The target is Gp37 protein from Eubacteriales.

Target sequence: MTFNELQKLLMNETKELLKNMTFLDSNGRDTEILGYPQAADFNGLPGQDLLLQGKEVILPYFLVRLDRVEYRKKDADDKNLGSVVLEINICRCQKDGFYLLTAAIERITHRFLTDPFLQSFWCERAINISFPKKVTPSYFTGEIEMFWNMPELESGGIL

Starting minibinder: GEFVRRNVARRLSSLADRLEEIAGSREAADELRRLAEAIARVRSREEFEEVRDEIYDLFRDVWKRLEPSGEDAFMDLYRELADLFARYA

A model of the two together, with the target as the first chain:
Amino acid sequence: MTFNELQKLLMNETKELLKNMTFLDSNGRDTEILGYPQAADFNGLPGQDLLLQGKEVILPYFLVRLDRVEYRKKDADDKNLGSVVLEINICRCQKDGFYLLTAAIERITHRFLTDPFLQSFWCERAINISFPKKVTPSYFTGEIEMFWNMPELESGGIL
Amino acid sequence: GEFVRRNVARRLSSLADRLEEIAGSREAADELRRLAEAIARVRSREEFEEVRDEIYDLFRDVWKRLEPSGEDAFMDLYRELADLFARYA
């Protein structure tokens, strides 16, 4: 069991949850929303570096960011707990893009509020949604903060 | 190896008893017992992962029908399942 496994599972599940939504690129063409682990990668460059260099980021996309891991002792109620942030970015050029953003967030939160399990991991019932107060000219952004319970860090020879 | 698979299967059968108590479902418990026997017989990582995924799917199906009063006990059971797979797999 690793935190990277959780990130991969969340990448896959988020992609499935969003695959039937209509996303448009900056040219108004149907596109799939792309997911990245930790930071967006546009031709080998993180999206933040591209913005600092004045280069175009590719929209829409989402990130599965690992934020914090806490390994706890085996006391009662103690858990290995990891915080994860799903960051969703929608092109402002898309008509009703903010409503698309909130619809995507609702799909994801509904999935985990009603079914908190993802294989060996399960999330706490508290899910925090936030939107940046500072408006960017190119995209709408929303963040979903989740807290994931992790199994014990051991391995054995099943085979 | 075979010792580990037998141990995991035995532990899964014990979890089935608790699942029946928590969920009131003999059908779910019997399905977990069947899957526990399948774990003892896996021959590859792929076969193991298929059975493991079926076990997680079973637990998720039970969760969807679970009365709120059983949720805390179910979460404890799910943690034990996840720890079992992490420890021995």
């Amino acid at each position: 069991m690793t935190f990277n496994e959780l990130q991969k599972l969340l990448m896959n599940e988020t992609k499935e949850l969003l695959k039937n939504m209509t996303f448009l690129d900056s040219n108004g063409r149907d596109t799939e929303i792309l997911g990245y682990p930790q930071a967006a990668d546009f031709n080998g460059l993180p999206g933040q570096d591209l913005l600092l260099q004045g280069k175009e980021v590719i929209l829409p996309y989402f990130l599965v960011r690992l934020d914090r891991v806490e390994y706890r002792k085996k006391d009662a109620d103690d858990k290995n707990l990891g915080s994860v942030v799903l960051e969703i970015n929608i092109c402002r050029c898309q008509k009703d893009g903010f409503y698309l953003l909130t619809a995507a967030i609702e799909r994801i939160t509904h999935r985990f509020l009603t079914d908190p399990f993802l294989q060996s991991f399960w999330c706490e019932r508290a899910i925090n949604i936030s939107f940046p107060k500072k408006v960017t000219p190119s995209y709408f952004t929303g963040e979903i903060e989740m807290f994931w319970n992790m199994p014990e860090l051991e391995s054995g020879g099943i085979l | 190896g075979e010792f580990v698979r037998r141990n995991v299967a035995r532990r899964l059968s014990s979890l089935a008893d608790r699942l029946e108590e928590i969920a009131g479902s003999r059908e779910a418990a019997d399905e977990l017992r069947r899957l526990a026997e399948a774990i003892a017989r896996v021959r590859s990582r792929e076969e193991f992962e298929e059975v493991r995924d079926e076990i997680y799917d079973l637990f998720r199906d039970v969760w969807k029908r679970l009365e709120p009063s059983g949720e805390d006990a179910f979460m404890d059971l799910y943690r034990e399942l996840a720890d079992l797979f992490a420890r021995y797999a």

Every structure and outcome described here is a computed prediction, and none has been measured.

The first candidate combines G1A, R52W, E71R and D83F, and predicted binding stays about level. The binder's first residue loses its backbone hydrogen bonds to the target's G157 and L159, while the other new side chains make glancing contact at most. The binder also adopts a different pose, which makes individual mutations hard to judge. The starting design remains the running best.

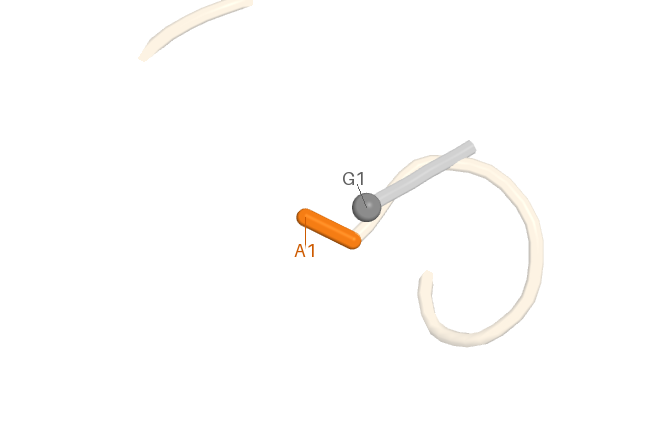
G1A with the old binder laid onto the new pose, the old residue in gray and the new in orange; target residues would be blue, but none is close enough to draw. In every panel, a dashed line is a polar contact in that particular model; the text counts only contacts that most of the models share.

A28R renders the binder no more or less sticky in the prediction. Neither alanine nor arginine makes steady contact with the target from this spot on helix 2, and the mutation is dropped.

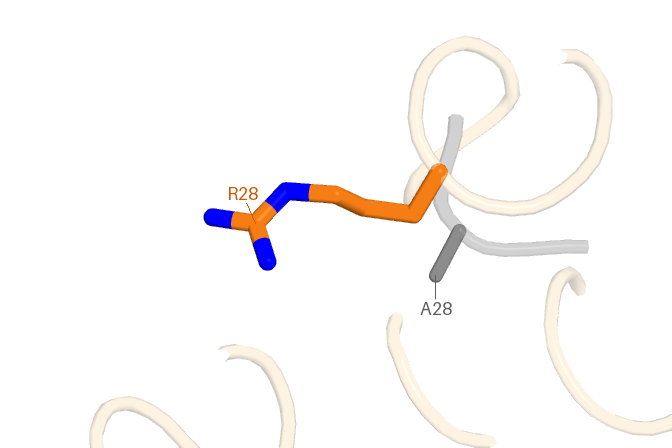
A28R, with no target residue close enough to draw.

The model suggests that Y78H, on helix 4, leaves affinity about where it was. The tyrosine packs against the target's F117 and W122 and hydrogen bonds to the backbone of Q119. Histidine, a smaller polar ring, keeps that bond and the F117 contact while trading W122 for S120. It seems an adequate substitute, but the running best keeps its tyrosine.

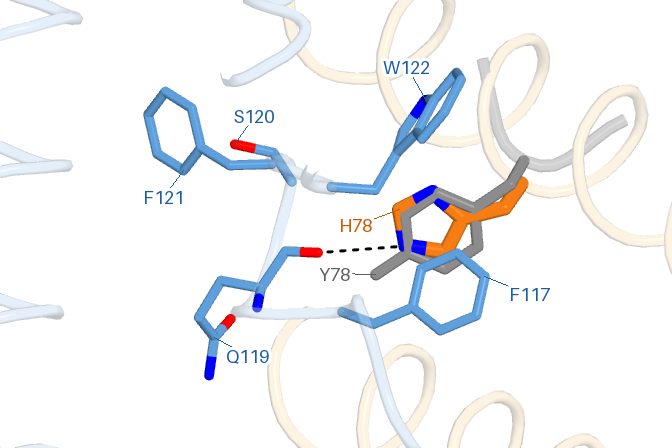
Y78H beside the target's F117, Q119, S120 and W122.

With Y78D, the predicted interaction suffers badly, and the binder has no reliable placement on the target. Since histidine is tolerated here, the likely trouble is losing the ring and setting a short, charged side chain against the target's aromatic F117 and W122.

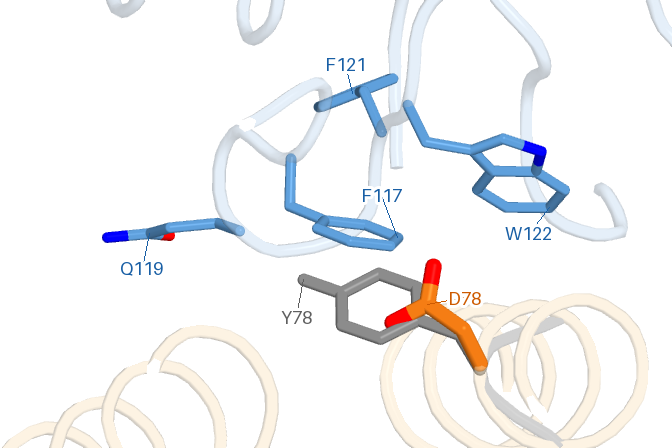
Y78D laid onto the earlier design's pose, near the target's F117, Q119 and W122.

With V4N, on helix 1, affinity will probably stay put. Valine rests against G157 and I158 in the target's C-terminal tail, whereas asparagine only brushes G157. The binder's Y88 also loses its backbone hydrogen bond to I158. These contacts appear dispensable, though nothing is gained and valine stays.

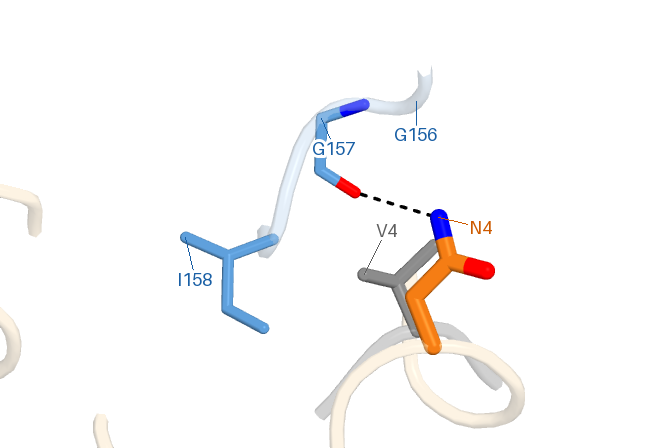
V4N next to the target's G156, G157 and I158.

Once V4E, R60Y, W63M and E71W are introduced, the design becomes a much weaker binder in the model, with no dependable pose. On helix 3, R60 had formed a salt bridge with the target's D115 and packed on F117, while W63 lay against P116 and F117 and hydrogen bonded to the T114 backbone. Disrupting that patch is a plausible cause, but the other mutations could share the blame.

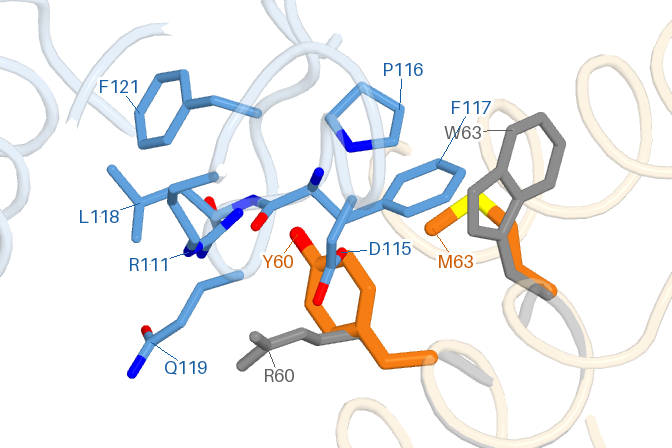
R60Y and W63M laid onto the earlier design's pose, near the target's R111, D115, P116 and F117.

Given R45E, predicted binding holds steady. This helix 3 residue only grazes the target's tail with either charge. The binder's G1 and V4 lose their contacts with the target's G157 at no evident cost, and the running best is unchanged.

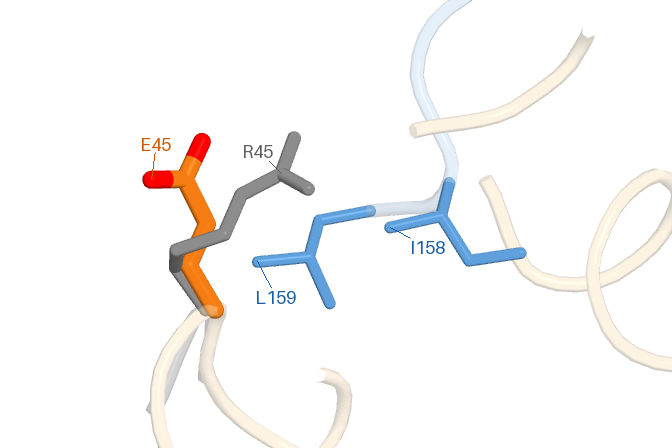
R45E near the target's I158 and L159.

A86G makes the binder neither more nor less sticky in the model. Alanine, on helix 4, packs against the target's P151, while glycine merely skims E152, E154 and S155. The methyl group apparently contributes little, and the mutation is not kept.

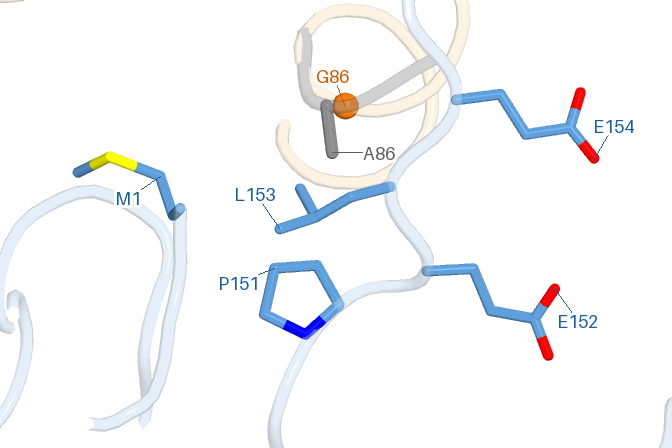
A86G near the target's P151, E152 and E154.

The model suggests that D53S, Y56F, Y78H and D83N together leave affinity far higher than before. On helix 3, S53 preserves the hydrogen bond to the target's Q119, and F56 still packs on Q119 and S120. H78 makes the same contacts as when tried alone.

The clearest difference is on helix 4. D83 hardly reached the target's E152, but N83 packs against it and hydrogen bonds to its backbone. The binder's R87 gains a salt bridge to E152, and its A86 shifts from P151 to E152 and forms a backbone hydrogen bond with S155. Removing negative charge may let this helix settle against an acidic stretch of the target, although the credit belongs to the set. This candidate becomes the running best, with all four mutations carried forward.

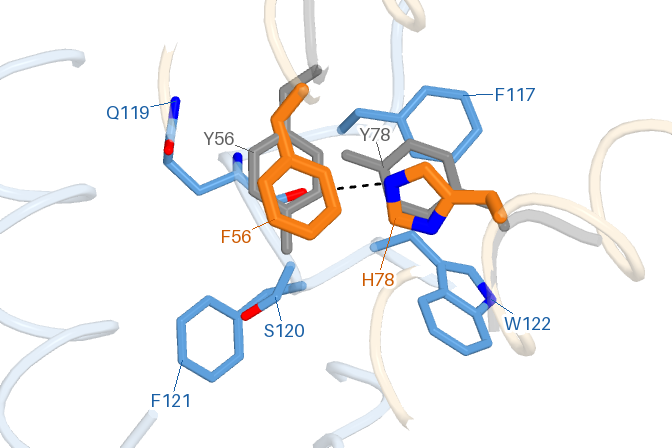
Y78H and Y56F beside the target's F117, Q119, S120 and W122.

The modelled interaction suffers severely with F48R, which leaves no trustworthy pose. Phenylalanine on helix 3 had packed against the target's I158. A charged arginine is a poor partner for that hydrophobic side chain and might also disturb the binder's own packing.

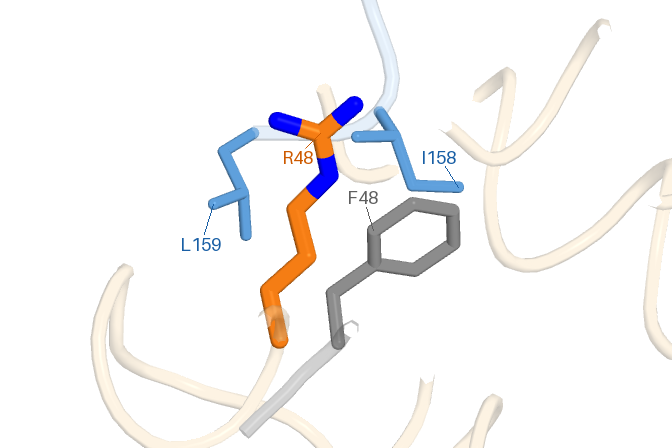
F48R laid onto the earlier design's pose, near the target's I158 and L159.

With G1K, R60H, F74Q and Y88H, affinity will probably decrease sharply. H60 hydrogen bonds to the target's D115, but the salt bridge and the packing on F117 are gone. On helix 4, Q74 scarcely reaches F117, which phenylalanine had packed against. K1 swaps a backbone bond to the target's G157 for contact with L159, and H88 retains the backbone bond to I158. Uncovering F117 is a reasonable suspect, though no mutation is isolated.

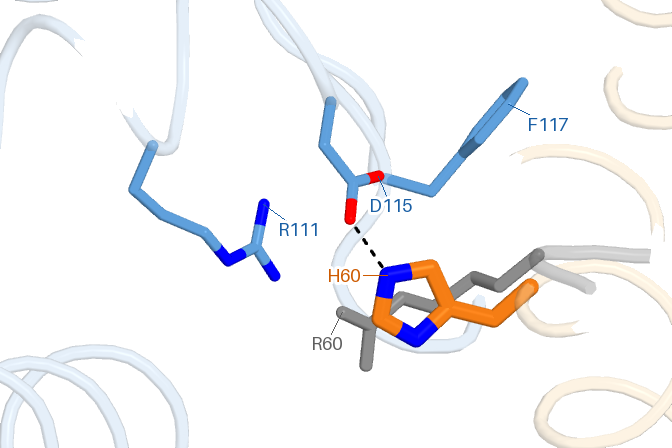
R60H near the target's R111, D115 and F117.

Once V42S, R52A, R79Q and A89P are introduced, the design becomes a weaker binder in the prediction. R52, on helix 3, had packed on the target's M1 and formed salt bridges with E5 and E154, all of which alanine forfeits. S42 and P89 lose faint contacts with the target's tail, and the binder's G1 and V4 let go of it too. Q79 gains hydrogen bonds to the target's W122 and the M150 backbone, but these apparently cannot offset the losses.

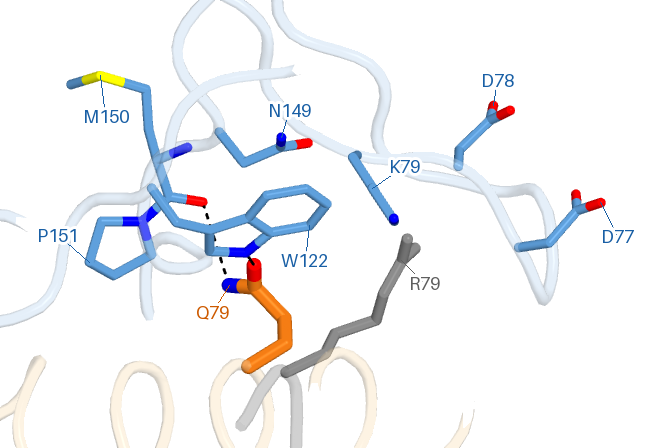
R79Q near the target's K79, W122, M150 and P151.

Given R45K, R52K, A82I and A89P, predicted binding drops steeply and no convincing pose emerges. A82, on helix 4, sat against the target's S120, where a branched isoleucine may not fit. The lysines replace arginines that contacted the target's L159, M1, E5 and E154, and proline constrains the binder's C-terminus, so the cause remains open.

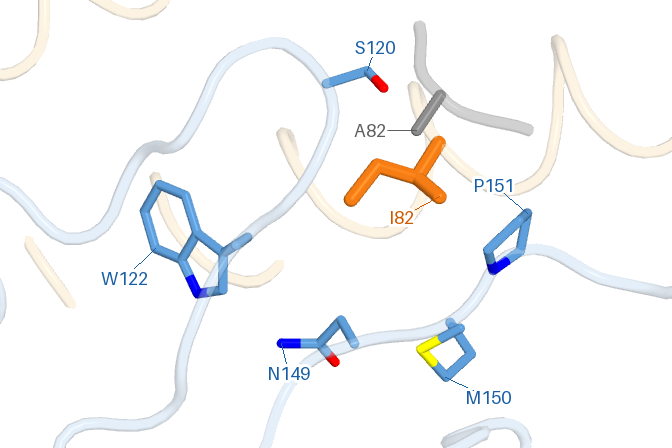
A82I near the target's S120, W122, M150 and P151.

Together, G1L, R5M, V8L and R87Y render the binder less sticky in the model. On helix 1, R5 and V8 had both packed on the target's I158, with R5 also hydrogen bonding to its backbone. Neither replacement holds steady contact, the binder's F48 loses I158 as well, and L1 only brushes L159. Y87 gives up the salt bridge to the target's E152 for packing on E154 and G156. Either the released tail or the lost charge pair could account for the decline.

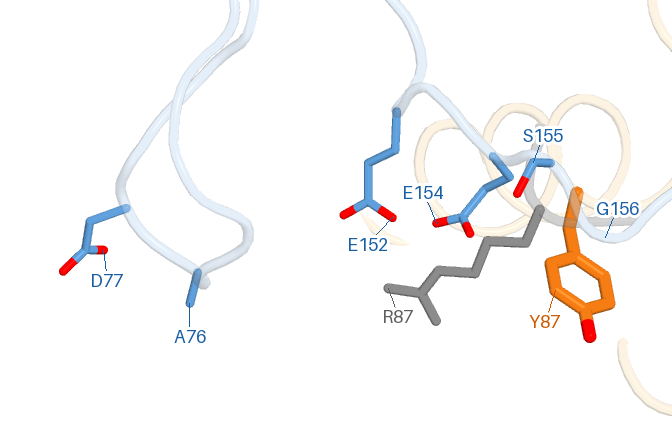
R87Y near the target's E152, E154, S155 and G156.

The model suggests that M75I, on helix 4, leaves affinity higher than before. Methionine touches the target's F117 and W122, while isoleucine packs on W122 alone, so the contacts do not explain the gain. A less flexible hydrophobic side chain may simply sit better against the tryptophan. M75I joins the running best.

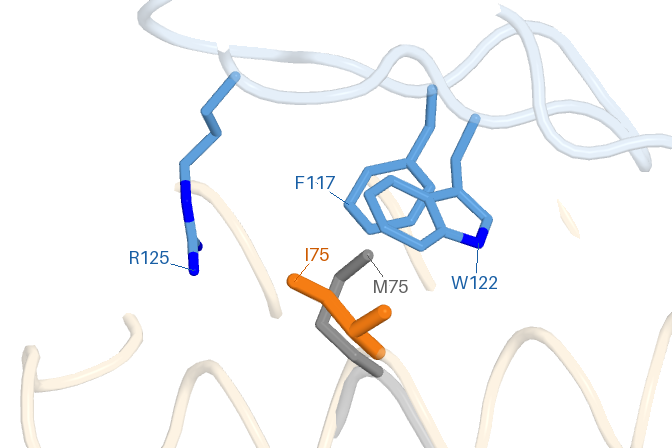
M75I beside the target's F117, W122 and R125.

The predicted interaction is essentially unaffected by R79Q alone. Arginine on helix 4 has no steady partner in the running best, and glutamine adds a hydrogen bond to the target's W122 without clear benefit. This suggests that R79Q was not behind the earlier decline in its group, but it is not kept.

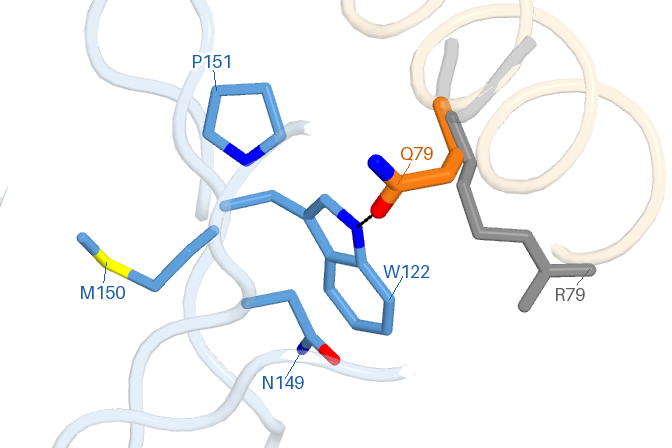
R79Q near the target's W122, N149, M150 and P151.

With S14E, affinity will probably stay about the same. Neither side chain makes steady contact with the target from this helix 1 position. The binder's G1 picks up a backbone hydrogen bond to the target's L159, yet the running best stands.

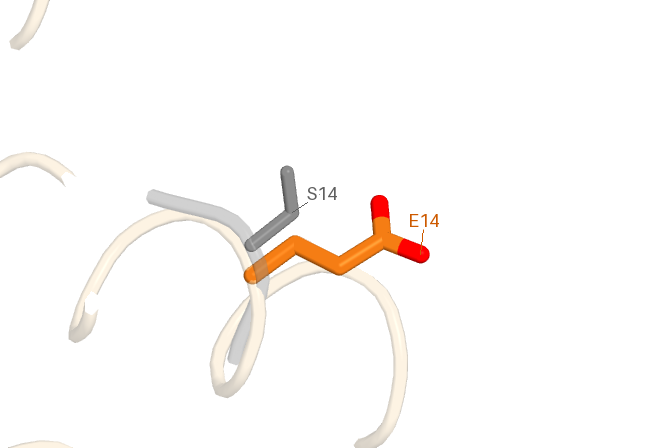
S14E, with no target residue close enough to draw.

The best design overall carries D53S, Y56F, M75I, Y78H and D83N. Its interface is modelled with confidence, and its predicted binding is far stronger than that of the starting design.

Final sequence: GEFVRRNVARRLSSLADRLEEIAGSREAADELRRLAEAIARVRSREEFEEVRSEIFDLFRDVWKRLEPSGEDAFIDLHRELANLFARYA

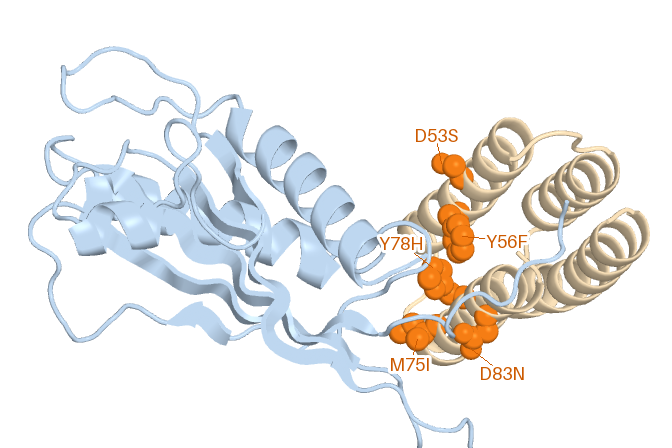
The final complex, with the target in pale blue, the binder in pale orange and side chains that differ from the start as orange spheres.

The predictions favor a binder that covers the target's F117 and W122 with rings and hydrophobic side chains: W63, F74, I75, and histidine or tyrosine at 78. Alongside them, the binder's R60 pairs with the target's D115, while S53, F56 and a small A82 meet Q119 and S120. Near the target's acidic E152, the best design offers a neutral hydrogen bonder at 83 and arginine at 87. At the target's I158, it supplies F48, supported by R5 and V8. Much of this rests on grouped mutations, so individual contributions are uncertain.

The clearest things to avoid are aspartate at binder position 78 and arginine at 48, each of which alone undoes the predicted complex. Combinations that replace R52, R60 or R87, or enlarge A82, also fare poorly. The single mutations tried at binder positions 4, 14, 28, 45, 79 and 86 make little predicted difference.